The target is a PadR family transcriptional regulator from Pseudonocardiaceae.

Target sequence: MLGPKLTPLALMVLELLTERELHPYEMRQLLLERRRDRHVKITPGSLYRTVERLAEDGLIEVVETSRAGRRPERTVYMVTEAGSDGYAEQLREMLAIPADEYPQFPAVLACVHYLSKEDALTGLNQRRMQLEAGVAAYDAVIERLGKGEAPPVFWIDVQYRQAMQLAELRWVEQTIDDLTWDRLDWPAGEER

Starting nanobody, numbered sequentially along the chain: QVQLQESGGGLVQAGGSLRLSCAASGNIRLIMVMGWYRQAPGKERELVASIIGRGRTNYADSVKGRFTISRDNAKNTVYLQMNSLKPEDTAVYYCAAASDPLRFFLLKDDPDSGYWGQGTQVTVSS

Predicted complex (target, then binder):
């Protein structure tokens, strides 16, 4: 785990521990109930490693050592003062400064010219249908959350995710249209 | 299972004060948000106050400055101190609890998002 930088999973674990002391089993349950799996893949292994690294870095500490030498998933942790300060500092920095992320789709697009135009259109149309379904699912969630009394700040991440899916959908739609009407040239003579 | 037990309701004169308590029992370690809703006769249940974790609080505009929510983590009990009570505060007050803020606010429309108490009557006479 990085010294001054937090992974998204580490950030979310620290958020929980600012609220109360927890053991990793409880952390995993809360992360899933809060739907944090929308933002990171959560496995028992990745969670236990994250907790271990946070403790090594002094951001969290064991509240009570069981006399039986309990397994890591049963050890109770609390946030330290350094952990609380580090959480707030990292949250501010991660909000303000874009990370270097390497999403798969742009990399695929850089190589897409290797496919035939027909195969590219087939794939993009399939992707469009998946994105349309995803946007529609977010519409339902957002409509429900908007009926409630929760301030939007508690679900602004849901709004962001839909906005990004919609932007990708619009790009895919435009690209399909450009290919269909020959506004985007394709390499001649290769059939795959 | 989580059980919520309210206490402290009753009849009070306008301008008076009451303190409500809600004790949580059962599988409470995953309860991160507790708070209060109220329902006046003929009206929909509405949020009064919530407390997240160790002390982040939220209040309905109608009670800001008059009501104070607090939590005793050792006793797993949340309190609502209600001062300067008005007749329009007359309602059944329900304790509620959930694992996170979104689930807590969803309780109004989806009772399976968390837990409710049975309610305690508060009556403010003019």
């Amino acid at each position: 785990m990085l010294g001054p930088k937090l992974t998204p999973l580490a950030l979310m674990v620290l958020e929980l521990l600012t609220e109360r002391e927890l053991h990793p089993y409880e952390m995993r349950q809360l992360l899933l109930e809060r739907r944090r799996d929308r933002h990171v893949k959560i496995t028992p292994g990745s969670l236990y490693r994250t907790v271990e690294r946070l403790a090594e870095d002094g951001l969290i500490e064991v509240v009570e050592t069981s006399r039986a030498g309990r397994r890591p998933e049963r050890t109770v942790y609390m946030v330290t003062e350094a952990g609380s300060d580090g959480y707030a500092e990292q949250l501010r920095e991660m909000l303000a400064i874009p990370a270097d992320e390497y999403p798969q789709f742009p990399a695929v697009l850089a190589c897409v010219h290797y496919l035939s135009k027909e195969d590219a259109l087939t794939g993009l149309n399939q992707r469009r249908m998946q994105l349309e379904a995803g946007v529609a699912a977010y519409d339902a969630v957002i409509e429900r959350l908007g009926k409630g009394e929760a301030p939007p700040v508690f679900w602004i991440d849901v709004q962001y995710r839909q906005a990004m899916q919609l932007a990708e959908l619009r790009w895919v739609e435009q690209t399909i249209d450009d290919l269909t009407w020959d506004r985007l040239d394709w390499p001649a003579g290769e059939e795959r | 299972q989580v059980q919520l037990q309210e206490s402290g309701g009753g009849l009070v004169q306008a301008g008076g004060s009451l303190r409500l308590s809600c004790a949580a029992s059962g599988n409470i370690r995953l309860i991160m948000v507790m708070g209060w809703y109220r329902q006046a006769p003929g009206k929909e249940r509405e949020l009064v106050a919530s407390i997240i974790g160790r002390g982040r609080t939220n209040y309905a505009d109608s009670v800001k400055g008059r009501f104070t929510i607090s939590r005793d983590n050792a006793k797993n009990t949340v309190y609502l101190q209600m001062n300067s009570l008005k007749p329009e505060d007359t309602a059944v007050y329900y304790c509620a609890a959930a694992s996170d803020p979104l689930r807590f606010f969803l309780l109004k429309d989806d009772p399976d998002s968390g837990y409710w108490g049975q309610g305690t009557q508060v009556t403010v006479s003019s």

All the effects described here are computed from predicted structures of the binding interface, and none is measured.

Round 1: What does Ile52Val + Phe105Asn do to the starting nanobody?

Prediction: Affinity falls sharply, and the variant cannot be placed reliably on the target. In the starting design, our first baseline, Ile52 in CDR2 rests against the target's Phe154, while Phe105 in CDR3 covers target residues Glu149, Ala150, Pro151 and Phe154. Both swaps remove hydrophobic surface from this patch, so either could be responsible.

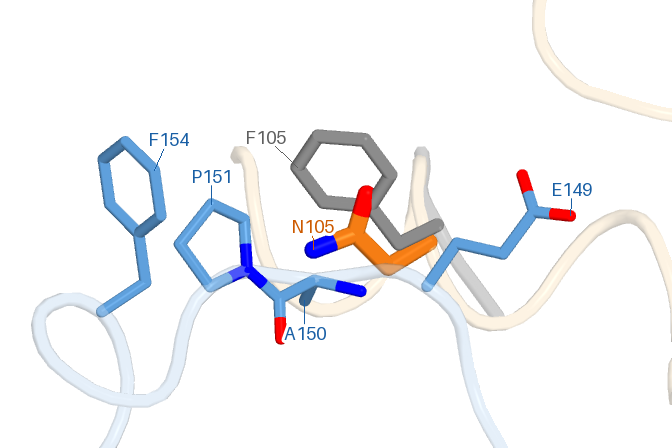
Phe105Asn overlaid on the earlier pose near target Glu149, Ala150, Pro151 and Phe154, with the old side chain gray, the new one orange and the target blue. In every panel, a dashed line is a polar contact in that particular model; only those that persist from model to model count as bonds in the text.

Round 2: How does Leu102Glu fare in CDR3?

Prediction: There is a large fall in affinity, with no dependable binding mode. The binder's Leu102 nestles against the target's Phe154 and Trp155. A charged carboxylate is probably too costly to bury beside these aromatic rings.

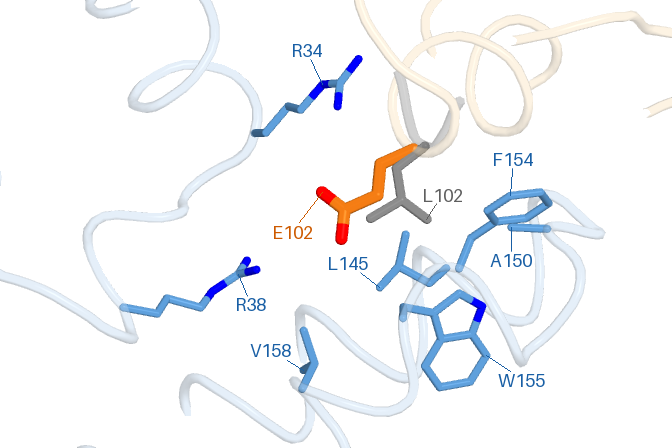
Leu102Glu with target residues including Leu145, Phe154 and Trp155.

Round 3: What about Asp100Gly + Arg103Pro + Lys108Arg, all in CDR3?

Prediction: Affinity falls steeply, and the binder's placement becomes uncertain. In the baseline, Asp100 leans on target Arg34, Arg103 hydrogen-bonds to the backbone of target Glu33, and Lys108 forms a salt bridge with target Glu149. Glycine adds flexibility and proline restricts the backbone, so the loop may lose its shape, though no swap is tested alone.

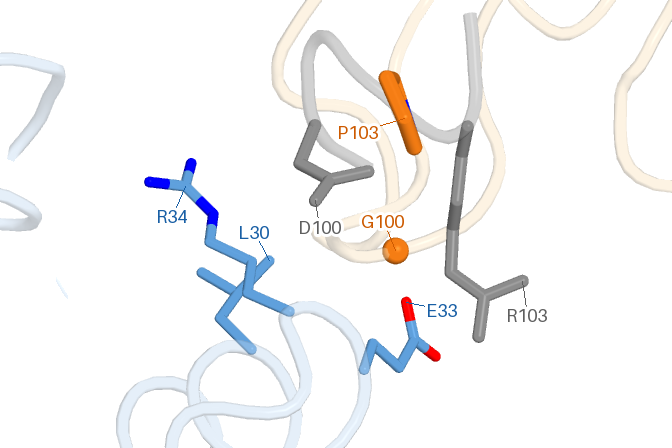
Arg103Pro and Asp100Gly overlaid on the earlier pose, beside target Leu30, Glu33 and Arg34.

Round 4: What happens with Pro101Leu?

Prediction: Affinity rises, making this the new baseline. Both side chains at this CDR3 position touch the target's Phe154, but leucine is larger and more flexible, and may fit the ring better. The gain comes despite losses elsewhere, including the salt bridge from binder Arg54 to target Glu21.

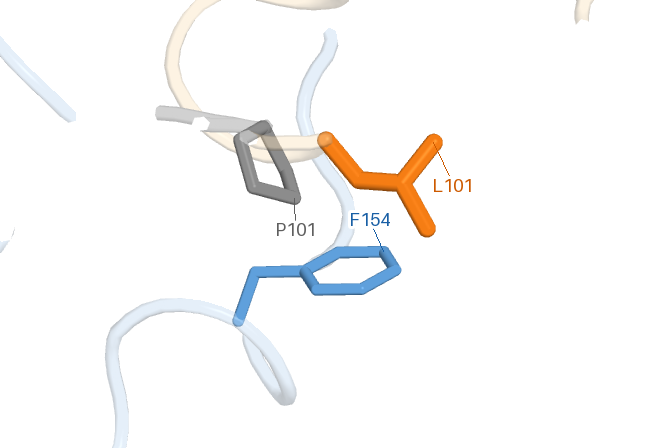
Pro101Leu next to target Phe154.

Round 5: Where does Arg56Tyr + Phe105Leu + Leu106Pro lead?

Prediction: Affinity falls a long way, and no convincing complex emerges. The swaps remove Arg56's salt bridge from CDR2 to target Glu19, the Phe105 ring lying over target Ala150, Pro151 and Phe154, and the Leu106 side chain touching target Leu145. Proline could also distort CDR3. These effects cannot be separated.

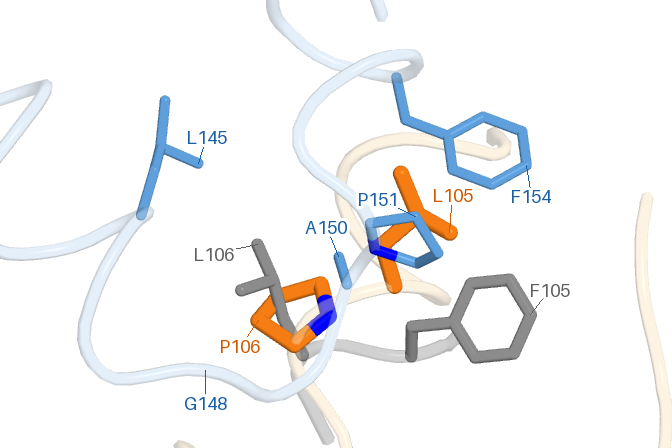
Phe105Leu and Leu106Pro overlaid on the earlier pose, near target Leu145, Ala150, Pro151 and Phe154.

Round 6: And Leu106His on its own?

Prediction: Affinity falls. Histidine keeps leucine's contact with target Leu145, hydrogen-bonds to that residue's backbone and reaches target Gly148. Meanwhile, the binder's Leu102 loses touch with target Phe154. The new hydrogen bond apparently does not repay the lost hydrophobic fit.

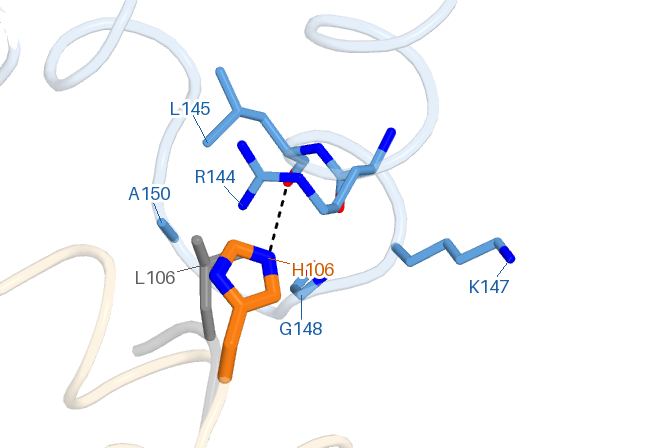
Leu106His among target Arg144, Leu145, Lys147, Gly148 and Ala150.

Round 7: What is the effect of Arg103Asn?

Prediction: Affinity holds about level, and the baseline keeps arginine. The hydrogen bond to the backbone of target Glu33 disappears, and asparagine only grazes that residue. This bond seems to contribute little.

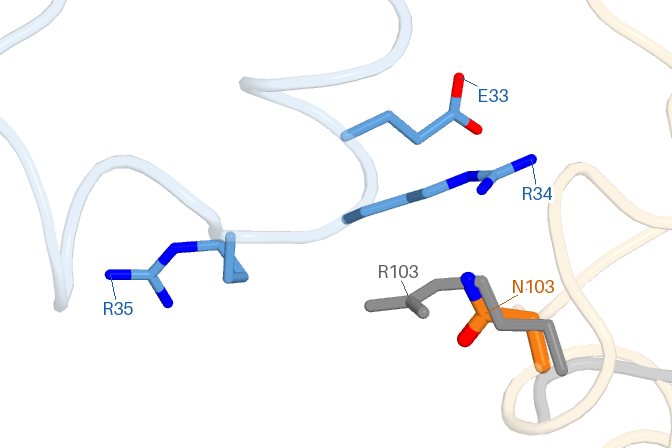
Arg103Asn near target Glu33, Arg34 and Arg35.

Round 8: How does the binder respond to Arg29Tyr + Leu30Ile + Gly53Ile?

Prediction: Affinity is essentially unchanged, so the swaps are not kept. In CDR1, Tyr29 gives up arginine's salt bridge to target Glu26 and lies against Glu26 and Gln29, while no longer putting a positive charge near target Arg20. Ile30 trades leucine's contacts with target Glu26, Gln29 and Leu30 for Glu33. In CDR2, Ile53 reaches target Arg20, where glycine only brushed Glu19. Gains and losses may cancel.

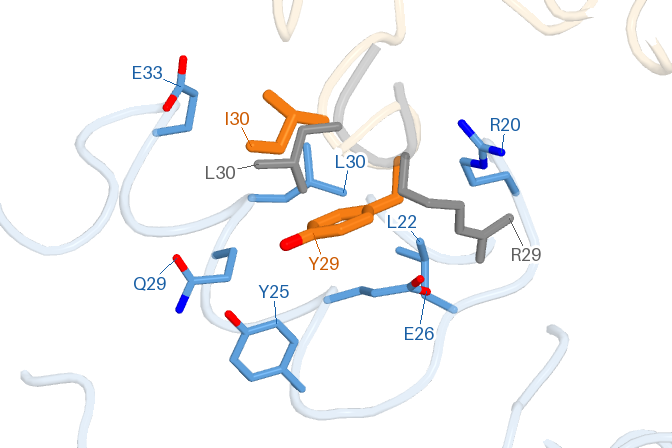
Arg29Tyr and Leu30Ile with target residues including Arg20, Glu26, Gln29, Leu30 and Glu33.

Round 9: What does Leu101Ile change?

Prediction: Affinity rises, and isoleucine joins the baseline. It meets target Phe154 just as leucine does, so that contact alone does not explain the gain. Its branch close to the backbone may settle CDR3 differently: binder Ser99 regains a hydrogen bond to target Glu33, and binder Leu106 now touches target Arg144.

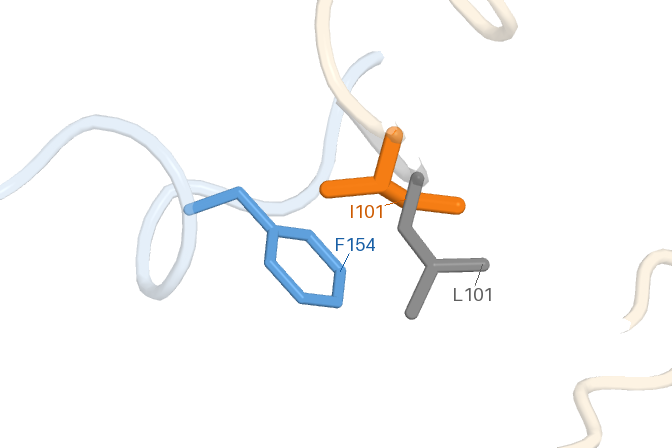
Leu101Ile beside target Phe154.

Round 10: What comes of Leu30Ile + Ile101Leu + Phe105Trp?

Prediction: Affinity falls, and the baseline stands. Binder Ile30 makes only glancing contact with the target's Leu30 and Glu33, losing leucine's hold on Glu26 and Gln29. Trp105 covers the same target residues as phenylalanine, and Leu101 still meets target Phe154. Undoing the previous round's gain could account for the fall, so the other swaps cannot be judged individually.

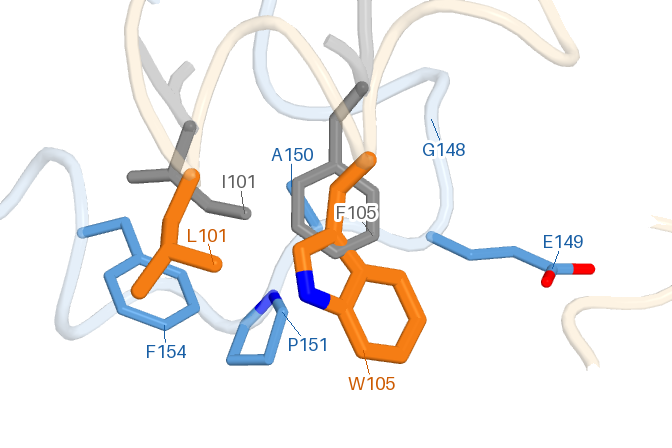
Phe105Trp and Ile101Leu near target Ala150, Pro151 and Phe154.

Round 11: How does Arg29Lys play out in CDR1?

Prediction: Affinity falls dramatically, leaving no trustworthy pose. Arg29 forms a salt bridge with target Glu26 and hydrogen-bonds to the backbone of target Glu21. Lysine keeps the charge but may be unable to serve both partners while sitting near the target's positive Arg20. Tyrosine is tolerated here alongside other swaps in round 8, so arginine's bonds are not always required, and the size of this fall is not fully explained.

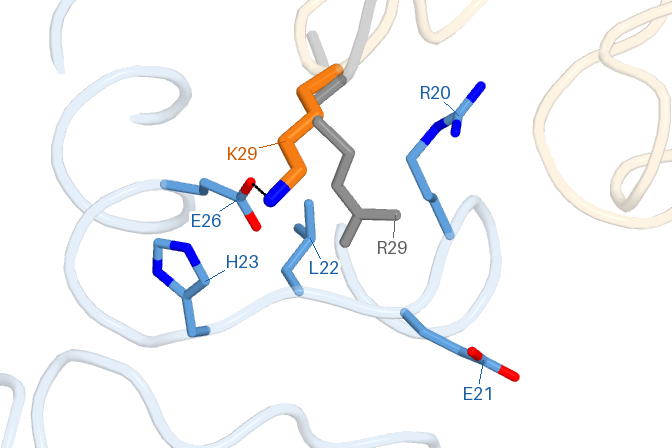
Arg29Lys with target Arg20, Glu21, Leu22, His23 and Glu26.

Round 12: What does Asn58Tyr + Asp109Leu bring?

Prediction: Affinity rises, and both swaps are carried forward. In CDR2, Tyr58 reaches target Pro151, whereas asparagine has no lasting contact. In CDR3, Leu109 gives up aspartate's hydrogen bond to the backbone of target Gly148 and lies along the target's Arg144, Lys147 and Gly148. Aromatic rings pair well with proline, and the stems of arginine and lysine offer nonpolar surface, so either swap may help.

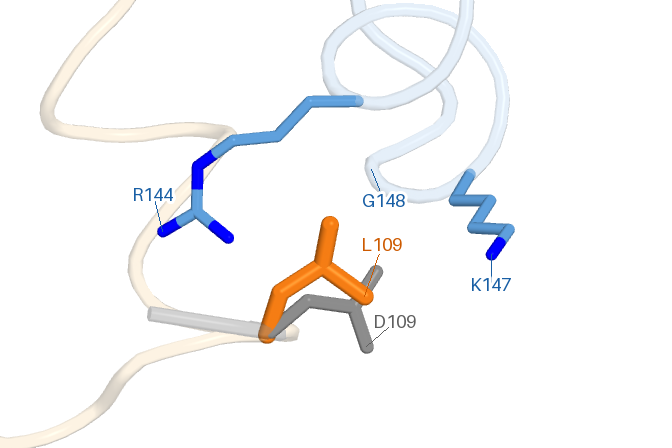
Asp109Leu alongside target Arg144, Lys147 and Gly148.

Round 13: What about Arg54Lys in CDR2?

Prediction: Affinity scarcely moves, and arginine stays. Lysine loses the salt bridge to target Glu21 and merely skims target Glu19. As round 4 also suggests, this bridge appears dispensable.

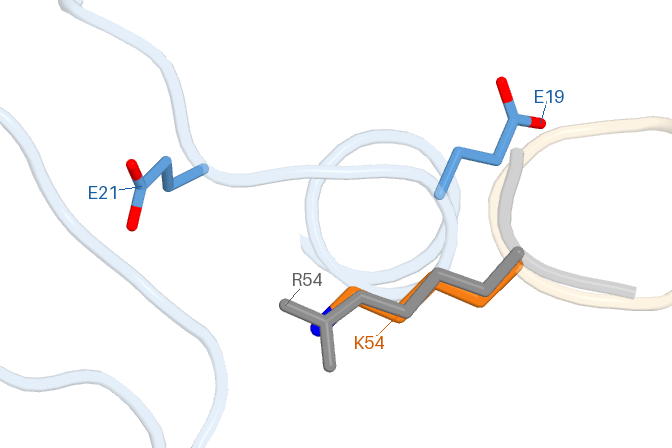
Arg54Lys near target Glu19 and Glu21.

Round 14: How does Met32Phe + Leu109Asp turn out?

Prediction: The result is a large fall in affinity. In CDR1, Phe32 keeps methionine's contacts with target Glu19, Arg20 and Leu30 and adds Leu22 and Arg34, while binder Ile52 loses contact with target Glu19. Asp109 recovers its hydrogen bond to target Gly148 but loses leucine's contact with Arg144. The rigid ring may crowd a site suited to flexible methionine, though the return to aspartate could share the blame.

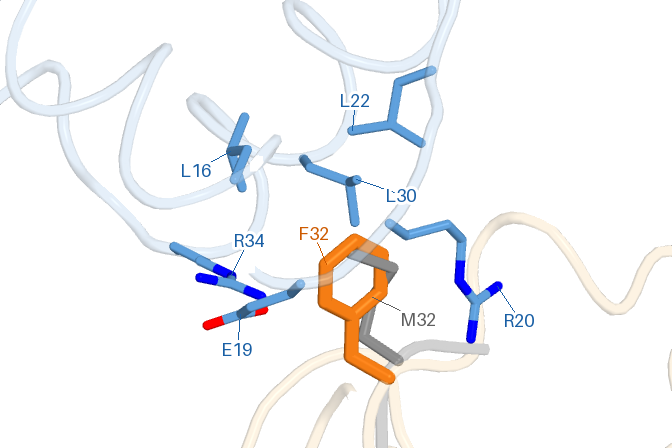
Met32Phe among target Leu16, Glu19, Arg20, Leu22, Leu30 and Arg34.

Round 15: What follows from Phe105Glu + Asp110Arg?

Prediction: Affinity falls severely, and the complex cannot be modelled with confidence. Glu105 puts a charge where phenylalanine covers the target's nonpolar Ala150, Pro151 and Phe154. Arg110 replaces aspartate's salt bridge to target Arg144 with a like charge. Either could plausibly disrupt the interface.

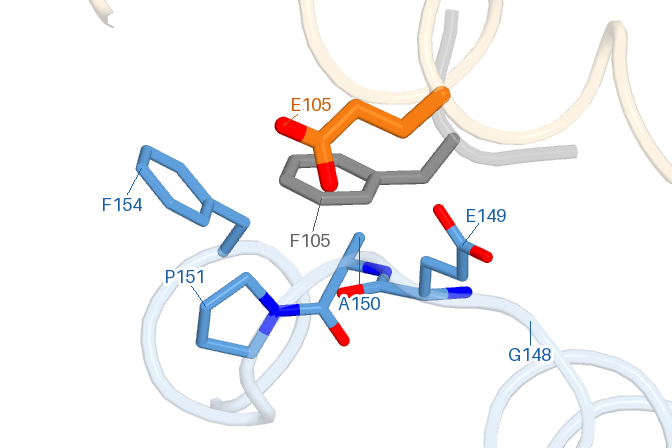
Phe105Glu with target Gly148, Glu149, Ala150, Pro151 and Phe154.

Round 16: What does Arg56Ile + Ser99His + Ser113Ile do?

Prediction: Affinity rises, and the whole set enters the baseline. Ile56 abandons arginine's salt bridge to target Glu19 and finds no steady partner. In CDR3, His99 preserves serine's hydrogen bond to target Glu33, and Ile113 lightly touches target Arg144, where serine has no stable contact. Binder Arg103 and Lys108 also settle against target Glu33 and Gly148, respectively. A closer fit of the loop is plausible, but no single swap can take the credit.

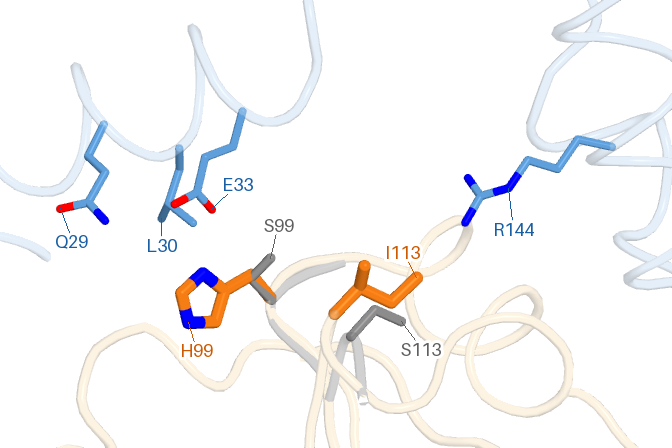
Ser99His and Ser113Ile with target Gln29, Leu30, Glu33 and Arg144.

Round 17: And Asp112Glu?

Prediction: Affinity stays about the same, and the swap is not adopted. Neither side chain at this CDR3 position makes sustained contact with the target, so the extra length probably has little to act on.

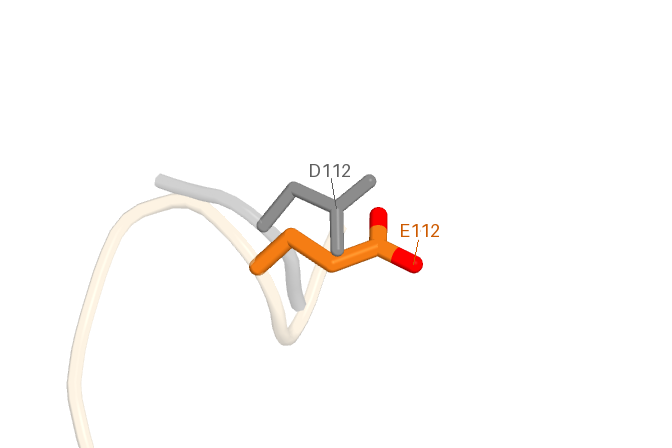
Asp112Glu, with no target residue close enough to draw.

The best design is the round 16 baseline, carrying Arg56Ile + Asn58Tyr + Ser99His + Pro101Ile + Asp109Leu + Ser113Ile. Its interface is modelled with confidence, and its predicted affinity is far above that of the starting nanobody.

Final sequence: QVQLQESGGGLVQAGGSLRLSCAASGNIRLIMVMGWYRQAPGKERELVASIIGRGITYYADSVKGRFTISRDNAKNTVYLQMNSLKPEDTAVYYCAAAHDILRFFLLKLDPDIGYWGQGTQVTVSS

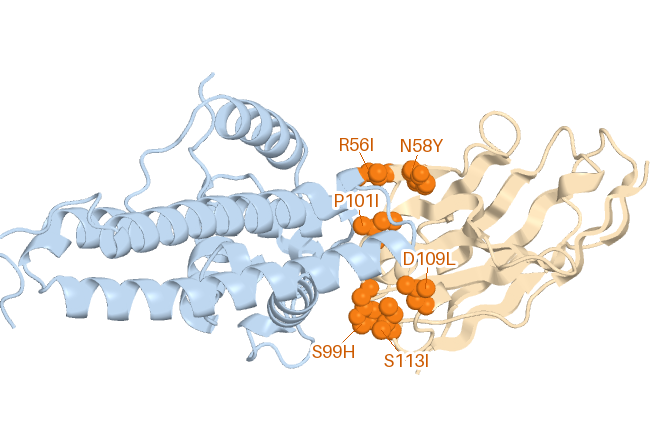
The final complex, with the target pale blue, the binder pale orange and the side chains that differ from the start as orange spheres.

The predictions favor a hydrophobic CDR3 face against the target's Leu145, Ala150, Pro151, Phe154 and Trp155. On the binder, that means isoleucine at 101, leucine at 102 and 106, and probably phenylalanine at 105, although that position is only ever changed in combination. Tyr58 and Leu109, favored as a pair, extend the coverage at the patch's edges.

Around this core, the favored design has Arg29 facing target Glu26, Leu30 and flexible Met32 against the target's Leu30, a hydrogen-bond donor at 99 for target Glu33, and Lys108 and Asp110 paired with target Glu149 and Arg144. The salt bridges from binder positions 54 and 56 appear less important.

The predictions argue against glutamate at 102, histidine at 106 and lysine at 29. More tentatively, they discourage small or polar side chains at 105, a bulky ring at 32, a positive charge at 110, and new glycines or prolines in the contacting stretch of CDR3.